# Nanobody variants against a KEOPS complex Pcc1-like subunit

The target was the KEOPS complex Pcc1-like subunit from Methanococcales.

Target sequence: MNCKNISNLPKFDLELVFENPKKAEIIFNSVFLEHSDSQIKSKCEMSLDNCVIKIVCVSDELSILKASIYSYLRWINVAEGIYKLTENE

Starting nanobody, numbered sequentially along the chain: EVQLVESGGGVVQPGGSLRLSCAASGFKVRYNRMSWVRQAPGKGPEWVSSIRPVIGKTMYADSVKGRFTISRDNSKNTLYLQMNSLRPEDTALYYCAKDPRRGGYADRSSQGTLVTVSS

Co-folded model of the target and the binder:
């Protein structure tokens, strides 16, 4: 397996910045469950750096990149909704 | 702020072993892709090994497979490289890197630790 980025392949790099590192961690762990169960985990990698969730995907098919970014955004939206419910309890 | 401090290098004979450590601060190694990179005198950086965030799948350069093992201790926020069956061509400055997928080999933020393999 090639661990180097193969230059010039299409990619996206998504960063989501939160004010609270604990919120970022909760959102990250929730989205990571969806990520790990999906087929996109072979082309995408999630990381968490304090308040920042980073998502990097690399594929030679732009349709896969598009589908991947939409999936992450949807998963983040759901996770944030669940987080707000726990704040109100 | 992000800091990486390597240790464990030294002079060893061919066939010997060393264990390198990389103590991290300012971020959690558990949540980030971590790599070992080496640079021999007069040569460019060479990727050695990586460990993926969370699940921790490991990857190795062909030149070190079967001899080197990357690992981490999330409670100590520390990355390790166990190097066995060392050869003279493994002589290099070894350093760890966070998130090398963006070309982090050239963006070294640490001193590294020197490994010299010679009789």
């Amino acid at each position: 397996m090639n661990c180097k980025n193969i230059s010039n392949l299409p990619k996206f790099d998504l960063e989501l910045v939160f004010e609270n590192p604990k919120k970022a961690e909760i959102i990250f762990n929730s989205v990571f469950l969806e990520h790990s169960d999906s087929q996109i985990k072979s082309k995408c990698e999630m990381s968490l750096d304090n308040c920042v969730i980073k998502i990097v995907c690399v594929s030679d098919e732009l349709s896969i990149l598009k589908a991947s970014i939409y999936s992450y955004l949807r998963w983040i939206n759901v996770a944030e909704g669940i987080y707000k419910l726990t704040e109100n309890e | 702020e992000v800091q990486l401090v390597e240790s464990g290098g030294g002079v060893v004979q061919p066939g010997g072993s060393l264990r390198l450590s990389c103590a991290a601060s300012g971020f959690k190694v558990r949540y980030n892709r971590m790599s070992w990179v080496r640079q021999a005198p007069g040569k460019g950086p060479e990727w050695v090994s990586s460990i993926r965030p969370v699940i921790g799948k490991t990857m190795y350069a062909d030149s070190v497979k079967g001899r080197f093992t990357i690992s981490r201790d999330n409670s100590k926020n520390t990355l390790y490289l166990q190097m066995n069956s060392l050869r003279p061509e493994d002589t290099a400055l070894y350093y760890c890197a966070k998130d090398p997928r963006r070309g982090g080999y050239a963006d070294r933020s640490s001193q590294g630790t020197l490994v010299t393999v010679s009789s």

All structures and changes in binding were computed predictions, and none was measured in the laboratory.

## Binder residues around target E45

Round 1 introduced P53V into the binder, replacing a proline that rested against target E45. Set against the starting design, the variant was predicted to be the inferior binder. It could not be placed on the target with confidence, so its contacts were unknown. The proline ring restricts the backbone and may have helped to shape this loop.

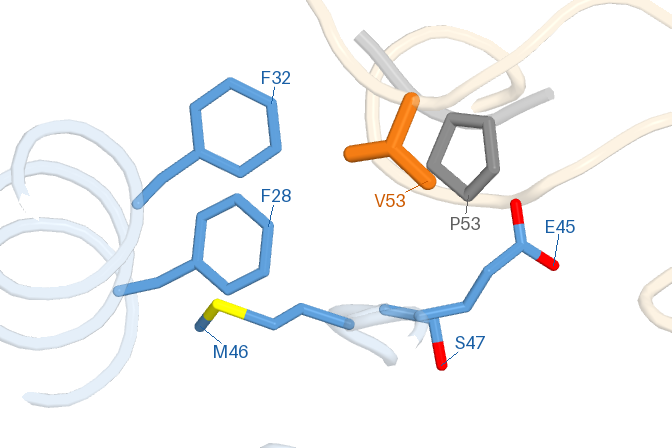
Binder mutation P53V near target F28, F32 and E45, with the old side chain in gray, the new one in orange and target residues in blue. Here and below, any dashes link polar atoms that lie close in one sampled model; a bond that most other predictions lack is treated as absent in the text.

Round 2 tested R33N, again on the starting design, where the arginine lay against target E45 and formed a salt bridge with it. Under this mutation the modelled interface became weaker, and no reliable binding geometry emerged. Asparagine is shorter and uncharged, so it probably could not replace the ion pair.

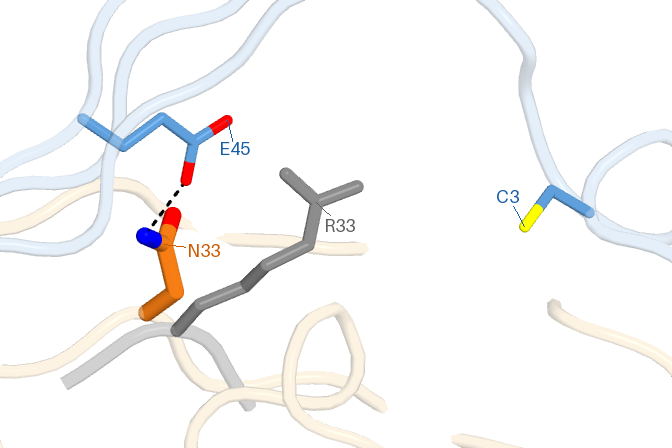
Binder mutation R33N with target C3 and E45.

Round 3 made R101P, removing another arginine that was salt-bridged to target E45. With this change, predicted affinity climbed sharply, and the variant became the working design. The binder shifted on the target, and P101 settled against target E45, K54 and V56. Binder R102 gained packing against target K43, a hydrogen bond to that residue's backbone and a backbone hydrogen bond to target E45, while binder R33 lost its packing against E45. Proline may have stiffened the loop in a shape suited to the target's strands, which would explain why the salt bridge was expendable.

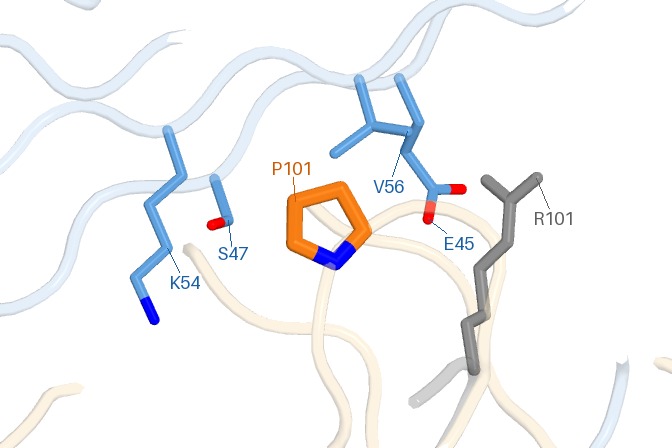
Binder mutation R101P with target E45, S47, K54 and V56, the earlier binder superimposed on the new pose.

Round 4 applied R52G to the working design, in which R52 also formed a salt bridge with target E45. Modelling suggested that the binder lost affinity. It adopted a different pose, with G52 only grazing target L33. Both the missing charge and the added flexibility of glycine could have contributed.

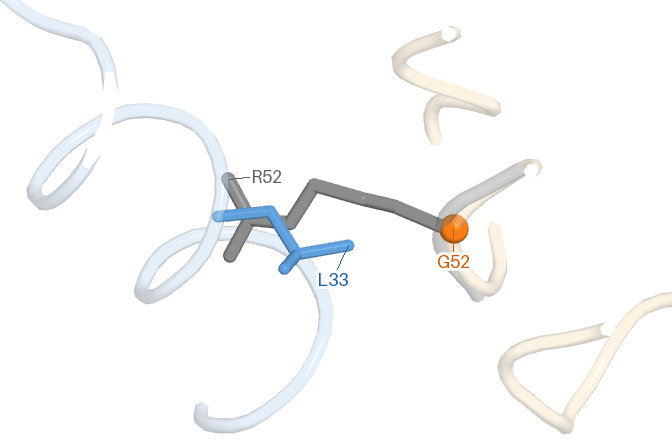
Binder mutation R52G with target L33, the earlier binder superimposed on the new pose.

## The binder's loops and adjoining positions

Round 5 combined N32L/V54N. Binder N32 had hydrogen-bonded to the backbone of target L48, and V54 had packed against F28 and F32 on a target helix. Compared with the working design, predicted binding was far inferior, and no dependable pose was found. Leucine has no side-chain hydrogen-bonding group, and asparagine is a polar partner for an aromatic patch, so either mutation could have been responsible.

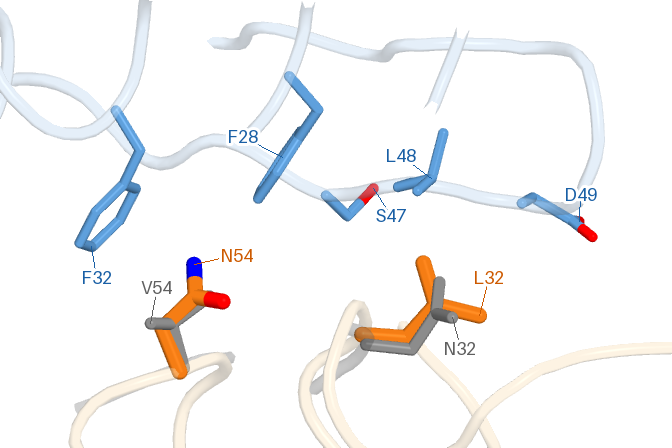
Binder mutations N32L/V54N with target F28, F32 and L48, the variant superimposed on the earlier pose.

Round 6 introduced S35W at a serine with no persistent target contact. The interface was predicted to become much weaker, and the binder's placement was uncertain. Direct contacts did not explain the loss, although a bulky indole might have disturbed the packing beneath the binding loops.

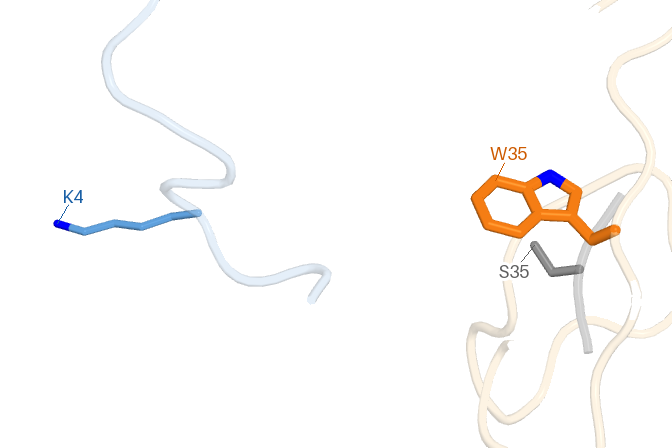
Binder mutation S35W with target K4.

Round 7 tested F27G, removing a phenylalanine that only brushed target D49 and N50. Computed affinity fell steeply, and the model gave no trustworthy complex. Such slight contacts hardly accounted for the result; the ring may instead have supported the binder's first loop.

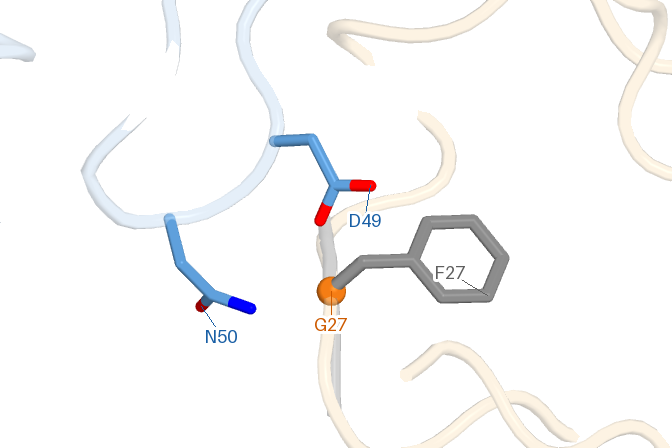
Binder mutation F27G with target D49 and N50, the variant superimposed on the earlier pose.

Round 8 paired V54L/R102F. Binder V54 had touched target F28 and F32, while R102 had packed against target K43, V56 and V58 and hydrogen-bonded with K43 and E45. Modelling suggested a large loss of affinity, with no well-defined pose. Leucine may have crowded the helix, or the rigid phenyl ring may have fitted the strands poorly, but the effects were not separated.

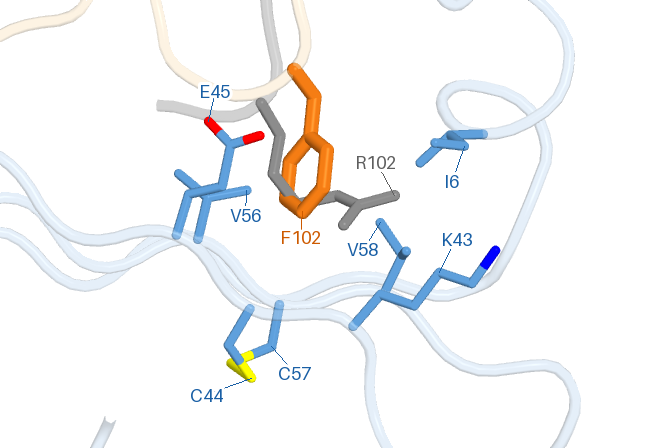
Binder mutation R102F with target K43, E45, V56 and V58.

Round 9 made V54T/Y105L, changing the valine beside target F28 and F32 and a tyrosine without a stable target contact. Against the working design, the variant's predicted binding was much poorer, and its contacts could not be assigned. Threonine resembles valine in shape but carries a hydroxyl, which may have been unfavorable beside the phenylalanines. A structural role for binder Y105 was also possible.

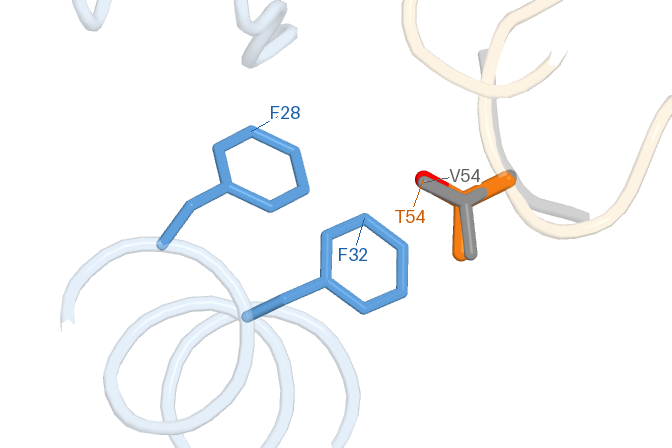
Binder mutation V54T with target F28 and F32, the variant superimposed on the earlier pose.

Round 10 tested G26T/S35G. Binder G26 had made a backbone hydrogen bond to target N50, whereas S35 had no lasting contact. Under these mutations the modelled interface became far weaker, and the pose was unresolved. Together with S35W, this was consistent with a structural role for the serine, although a branched threonine at position 26 could also have strained the loop.

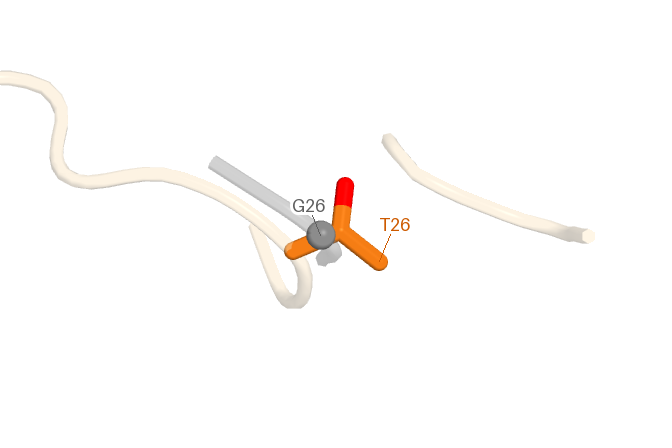
Binder mutation G26T, with no target residue close enough to be drawn.

## The target's strands

Round 11 introduced R102L into the working design, which still carried only R101P. The arginine had lain against target K43, V56 and V58, with hydrogen bonds to K43 and E45. Predicted affinity climbed, and the mutation was carried forward. L102 packed against target K43, E45, V56, C57 and V58 and kept the backbone hydrogen bond to E45. Elsewhere, binder R52 gained a hydrogen bond to the backbone of target C44, and binder D107 lost a salt bridge with target K54. Leucine probably suited this valine-rich surface better than a long, charged side chain did.

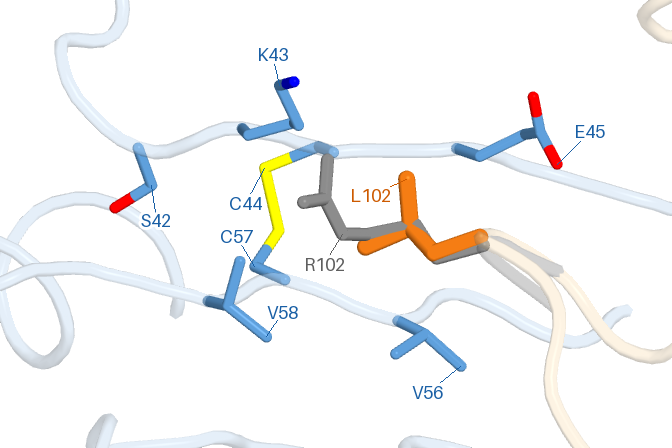
Binder mutation R102L with target K43, E45, V56, C57 and V58.

Round 12 made K98E, reversing the charge of a lysine that formed a salt bridge with target D49. Modelling suggested that the binder lost affinity relative to the R101P/R102L working design. E98 now placed a negative charge near D49, a likely source of repulsion. New salt bridges from binder D107 to target K54 and from binder R108 to target D49 apparently did not compensate, nor did a backbone hydrogen bond from binder G26 to target N50.

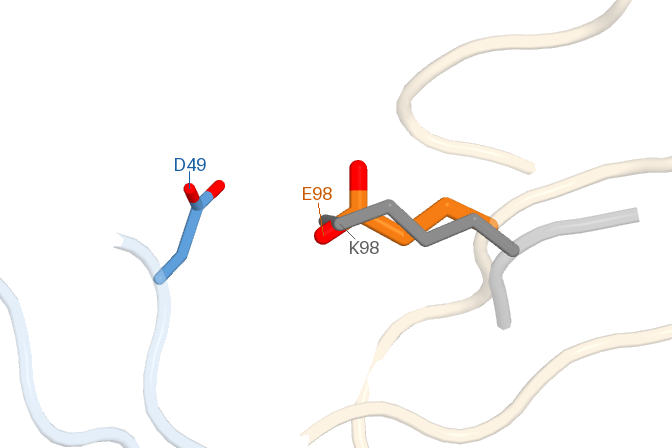
Binder mutation K98E with target D49.

## Between the target helix and L48

Round 13 tested Y31L. The tyrosine had hydrogen-bonded to target E25 and N29, packed against target E25, F28 and L48, and shared a backbone-to-backbone hydrogen bond with L48. Set against the working design, the variant was predicted to bind far less well. No credible pose was obtained. Leucine kept hydrophobic character but probably lacked the reach and the polar tip that this site favored.

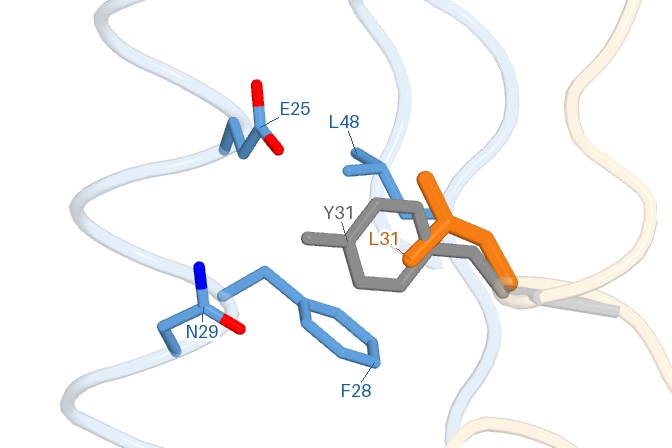
Binder mutation Y31L with target E25, F28, N29 and L48, the variant superimposed on the earlier pose.

Round 14 made Y31F, removing only the hydroxyl that had bonded to target E25 and N29. The predicted interface became much weaker. F31 retained the packing against target E25, F28 and L48 and the backbone pairing with L48, but the side-chain hydrogen bonds were gone. Because the ring's contacts survived, this comparison pointed to the hydroxyl as a major contributor.

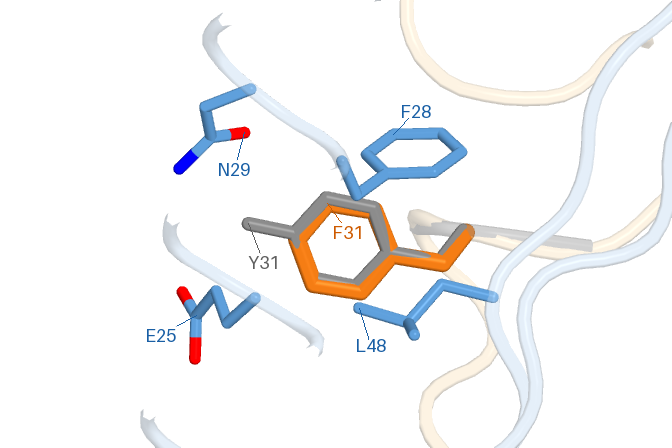
Binder mutation Y31F with target E25, F28, N29 and L48.

Round 15 introduced Y31R, offering a positive charge where the tyrosine had met target E25, F28, N29 and L48. Expected affinity dropped sharply, and the binder could not be positioned reliably. Arginine can pair with glutamate in principle, but it presumably could not reproduce both the ring packing and the hydrogen-bond geometry of tyrosine. The working design kept Y31.

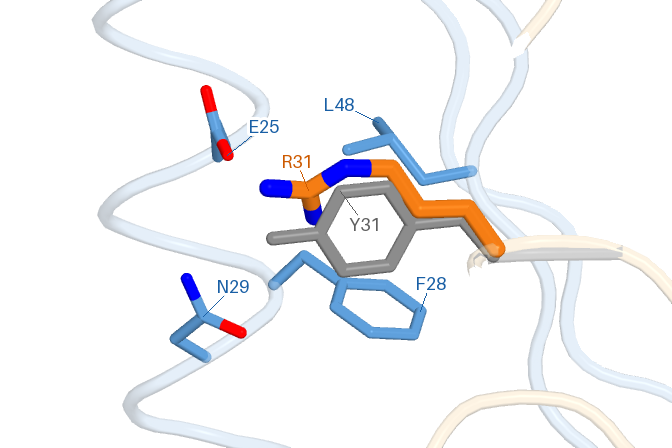
Binder mutation Y31R with target E25, F28, N29 and L48, the variant superimposed on the earlier pose.

## Loop packing across the helix and strands

Round 16 combined P53V/L102Y. Binder P53 had rested on target E45, and L102 had covered target K43, E45, V56, C57 and V58. Modelling suggested that the binder lost a great deal of affinity, and it gave no convincing arrangement of the complex. P53V had already been unfavorable alone in the starting design, so any penalty from the larger tyrosine remained uncertain.

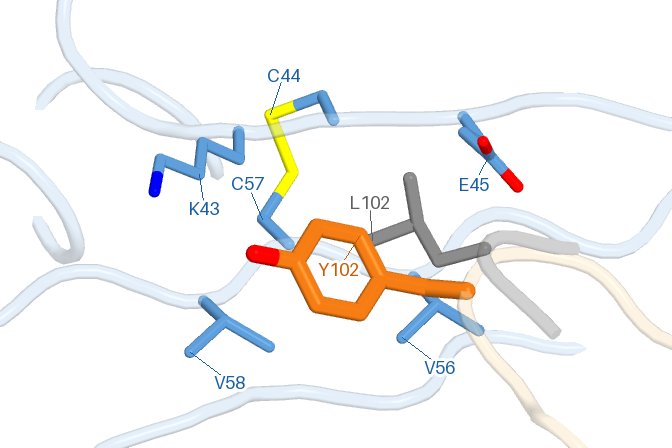
Binder mutation L102Y with target K43, E45, V56, C57 and V58.

Round 17 tested P53V/P101L, replacing prolines that both touched target E45, with P101 also contacting target K54 and V56. Compared with the working design, computed binding was far inferior. V53 now lay against target F28 and F32, while L101 kept the proline's partners and added target I55. Binder R52 lost its hydrogen bond to the backbone of target C44, and binder V54 lost contact with target F28. These losses flanked position 53 and suggested a distorted loop, although P101L could have shared the cost.

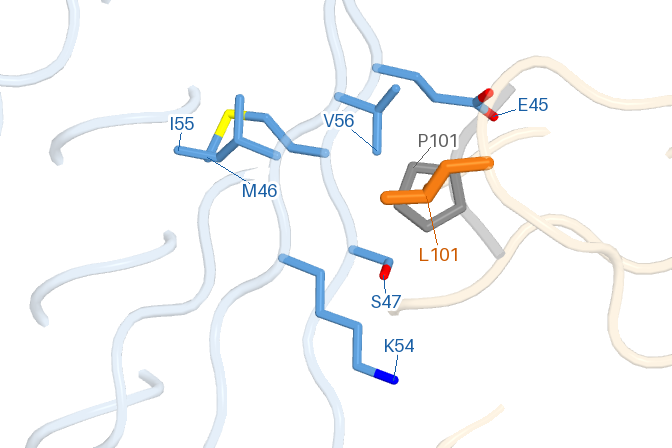
Binder mutation P101L with target E45, K54, I55 and V56.

Round 18 made G26N/I55L. Binder G26 had only skimmed target D49, and binder I55 had packed against target F32. Under these mutations the modelled interface became stronger, and both entered the working design. N26 remained in marginal contact with D49 and L55 still lay against F32, while binder R108 gained a salt bridge with target D49. That ion pair or a better fit of leucine may have helped, but neither mutation could be credited alone.

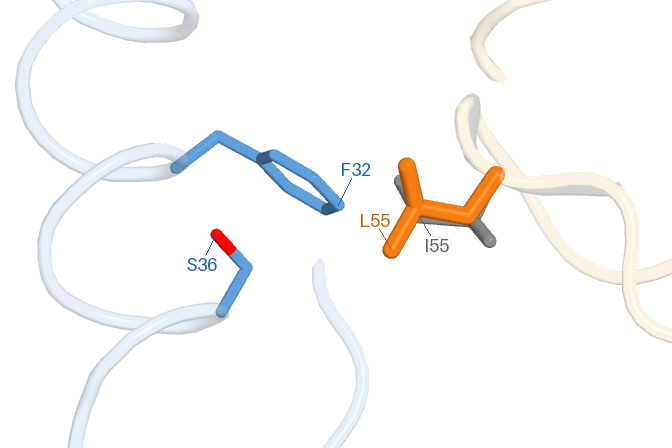
Binder mutation I55L with target F32 and S36.

Round 19 introduced P53L/L102K. Binder P53 had touched target E45, and L102 had spanned target K43 to E45 and V56 to V58. With these changes, predicted affinity fell far below that of the working design, and no secure pose remained. Losing the proline may have loosened its loop, and lysine would have brought a charge to a largely nonpolar patch beside target K43. The round did not distinguish these explanations.

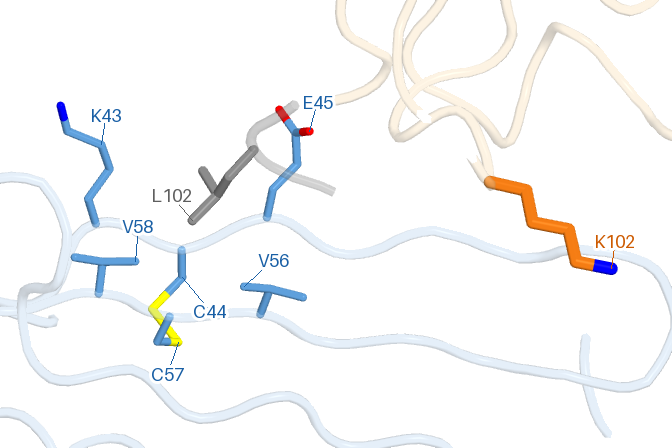
Binder mutation L102K with target K43, E45, V56 and V58, the variant superimposed on the earlier pose.

## The interface as a whole

The highest-ranked design was that of round 18, carrying G26N/I55L/R101P/R102L. It was predicted to bind far better than the starting nanobody, and its interface was modelled with confidence.

Final sequence: EVQLVESGGGVVQPGGSLRLSCAASNFKVRYNRMSWVRQAPGKGPEWVSSIRPVLGKTMYADSVKGRFTISRDNSKNTLYLQMNSLRPEDTALYYCAKDPPLGGYADRSSQGTLVTVSS

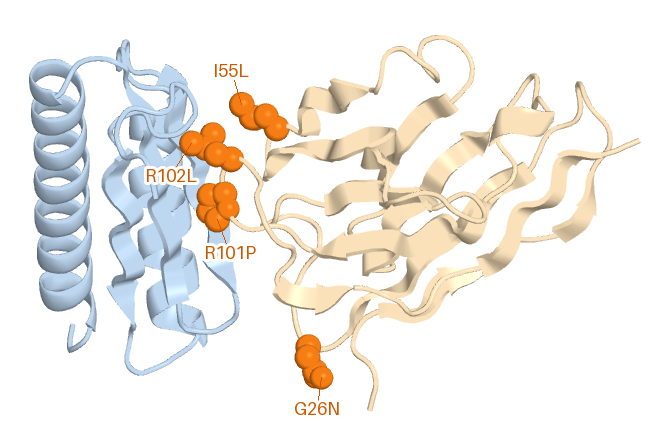
The final complex, with the target in pale blue, the binder in pale orange and side chains that differ from the start as orange spheres.

Along the target helix, the predictions favored tyrosine at binder position 31, with its ring against target F28 and L48 and its hydroxyl bonded to target E25 and N29. Aliphatic side chains at binder positions 54 and 55, valine and leucine in the best design, covered target F28 and F32. Binder K28 paired with target E25 and binder N32 bonded to the backbone of target L48, although neither was tested alone.

On the strands, the predictions favored proline at binder position 101 and leucine at 102 over arginine, giving compact packing around target V56. Positive charge was preferred at binder positions 33 and 52, opposite target E45, and at 98, opposite target D49, which binder R108 also reached. Binder F27, S35 and P53 were best retained, possibly because they supported the loops.

The predictions argued against replacing binder Y31, even with phenylalanine, removing the arginines at 33 and 52, or placing an acid beside target D49. Polar or larger residues at binder position 54, and aromatic residues or lysine at 102, also appeared unfavorable, though that evidence came only from combined mutations.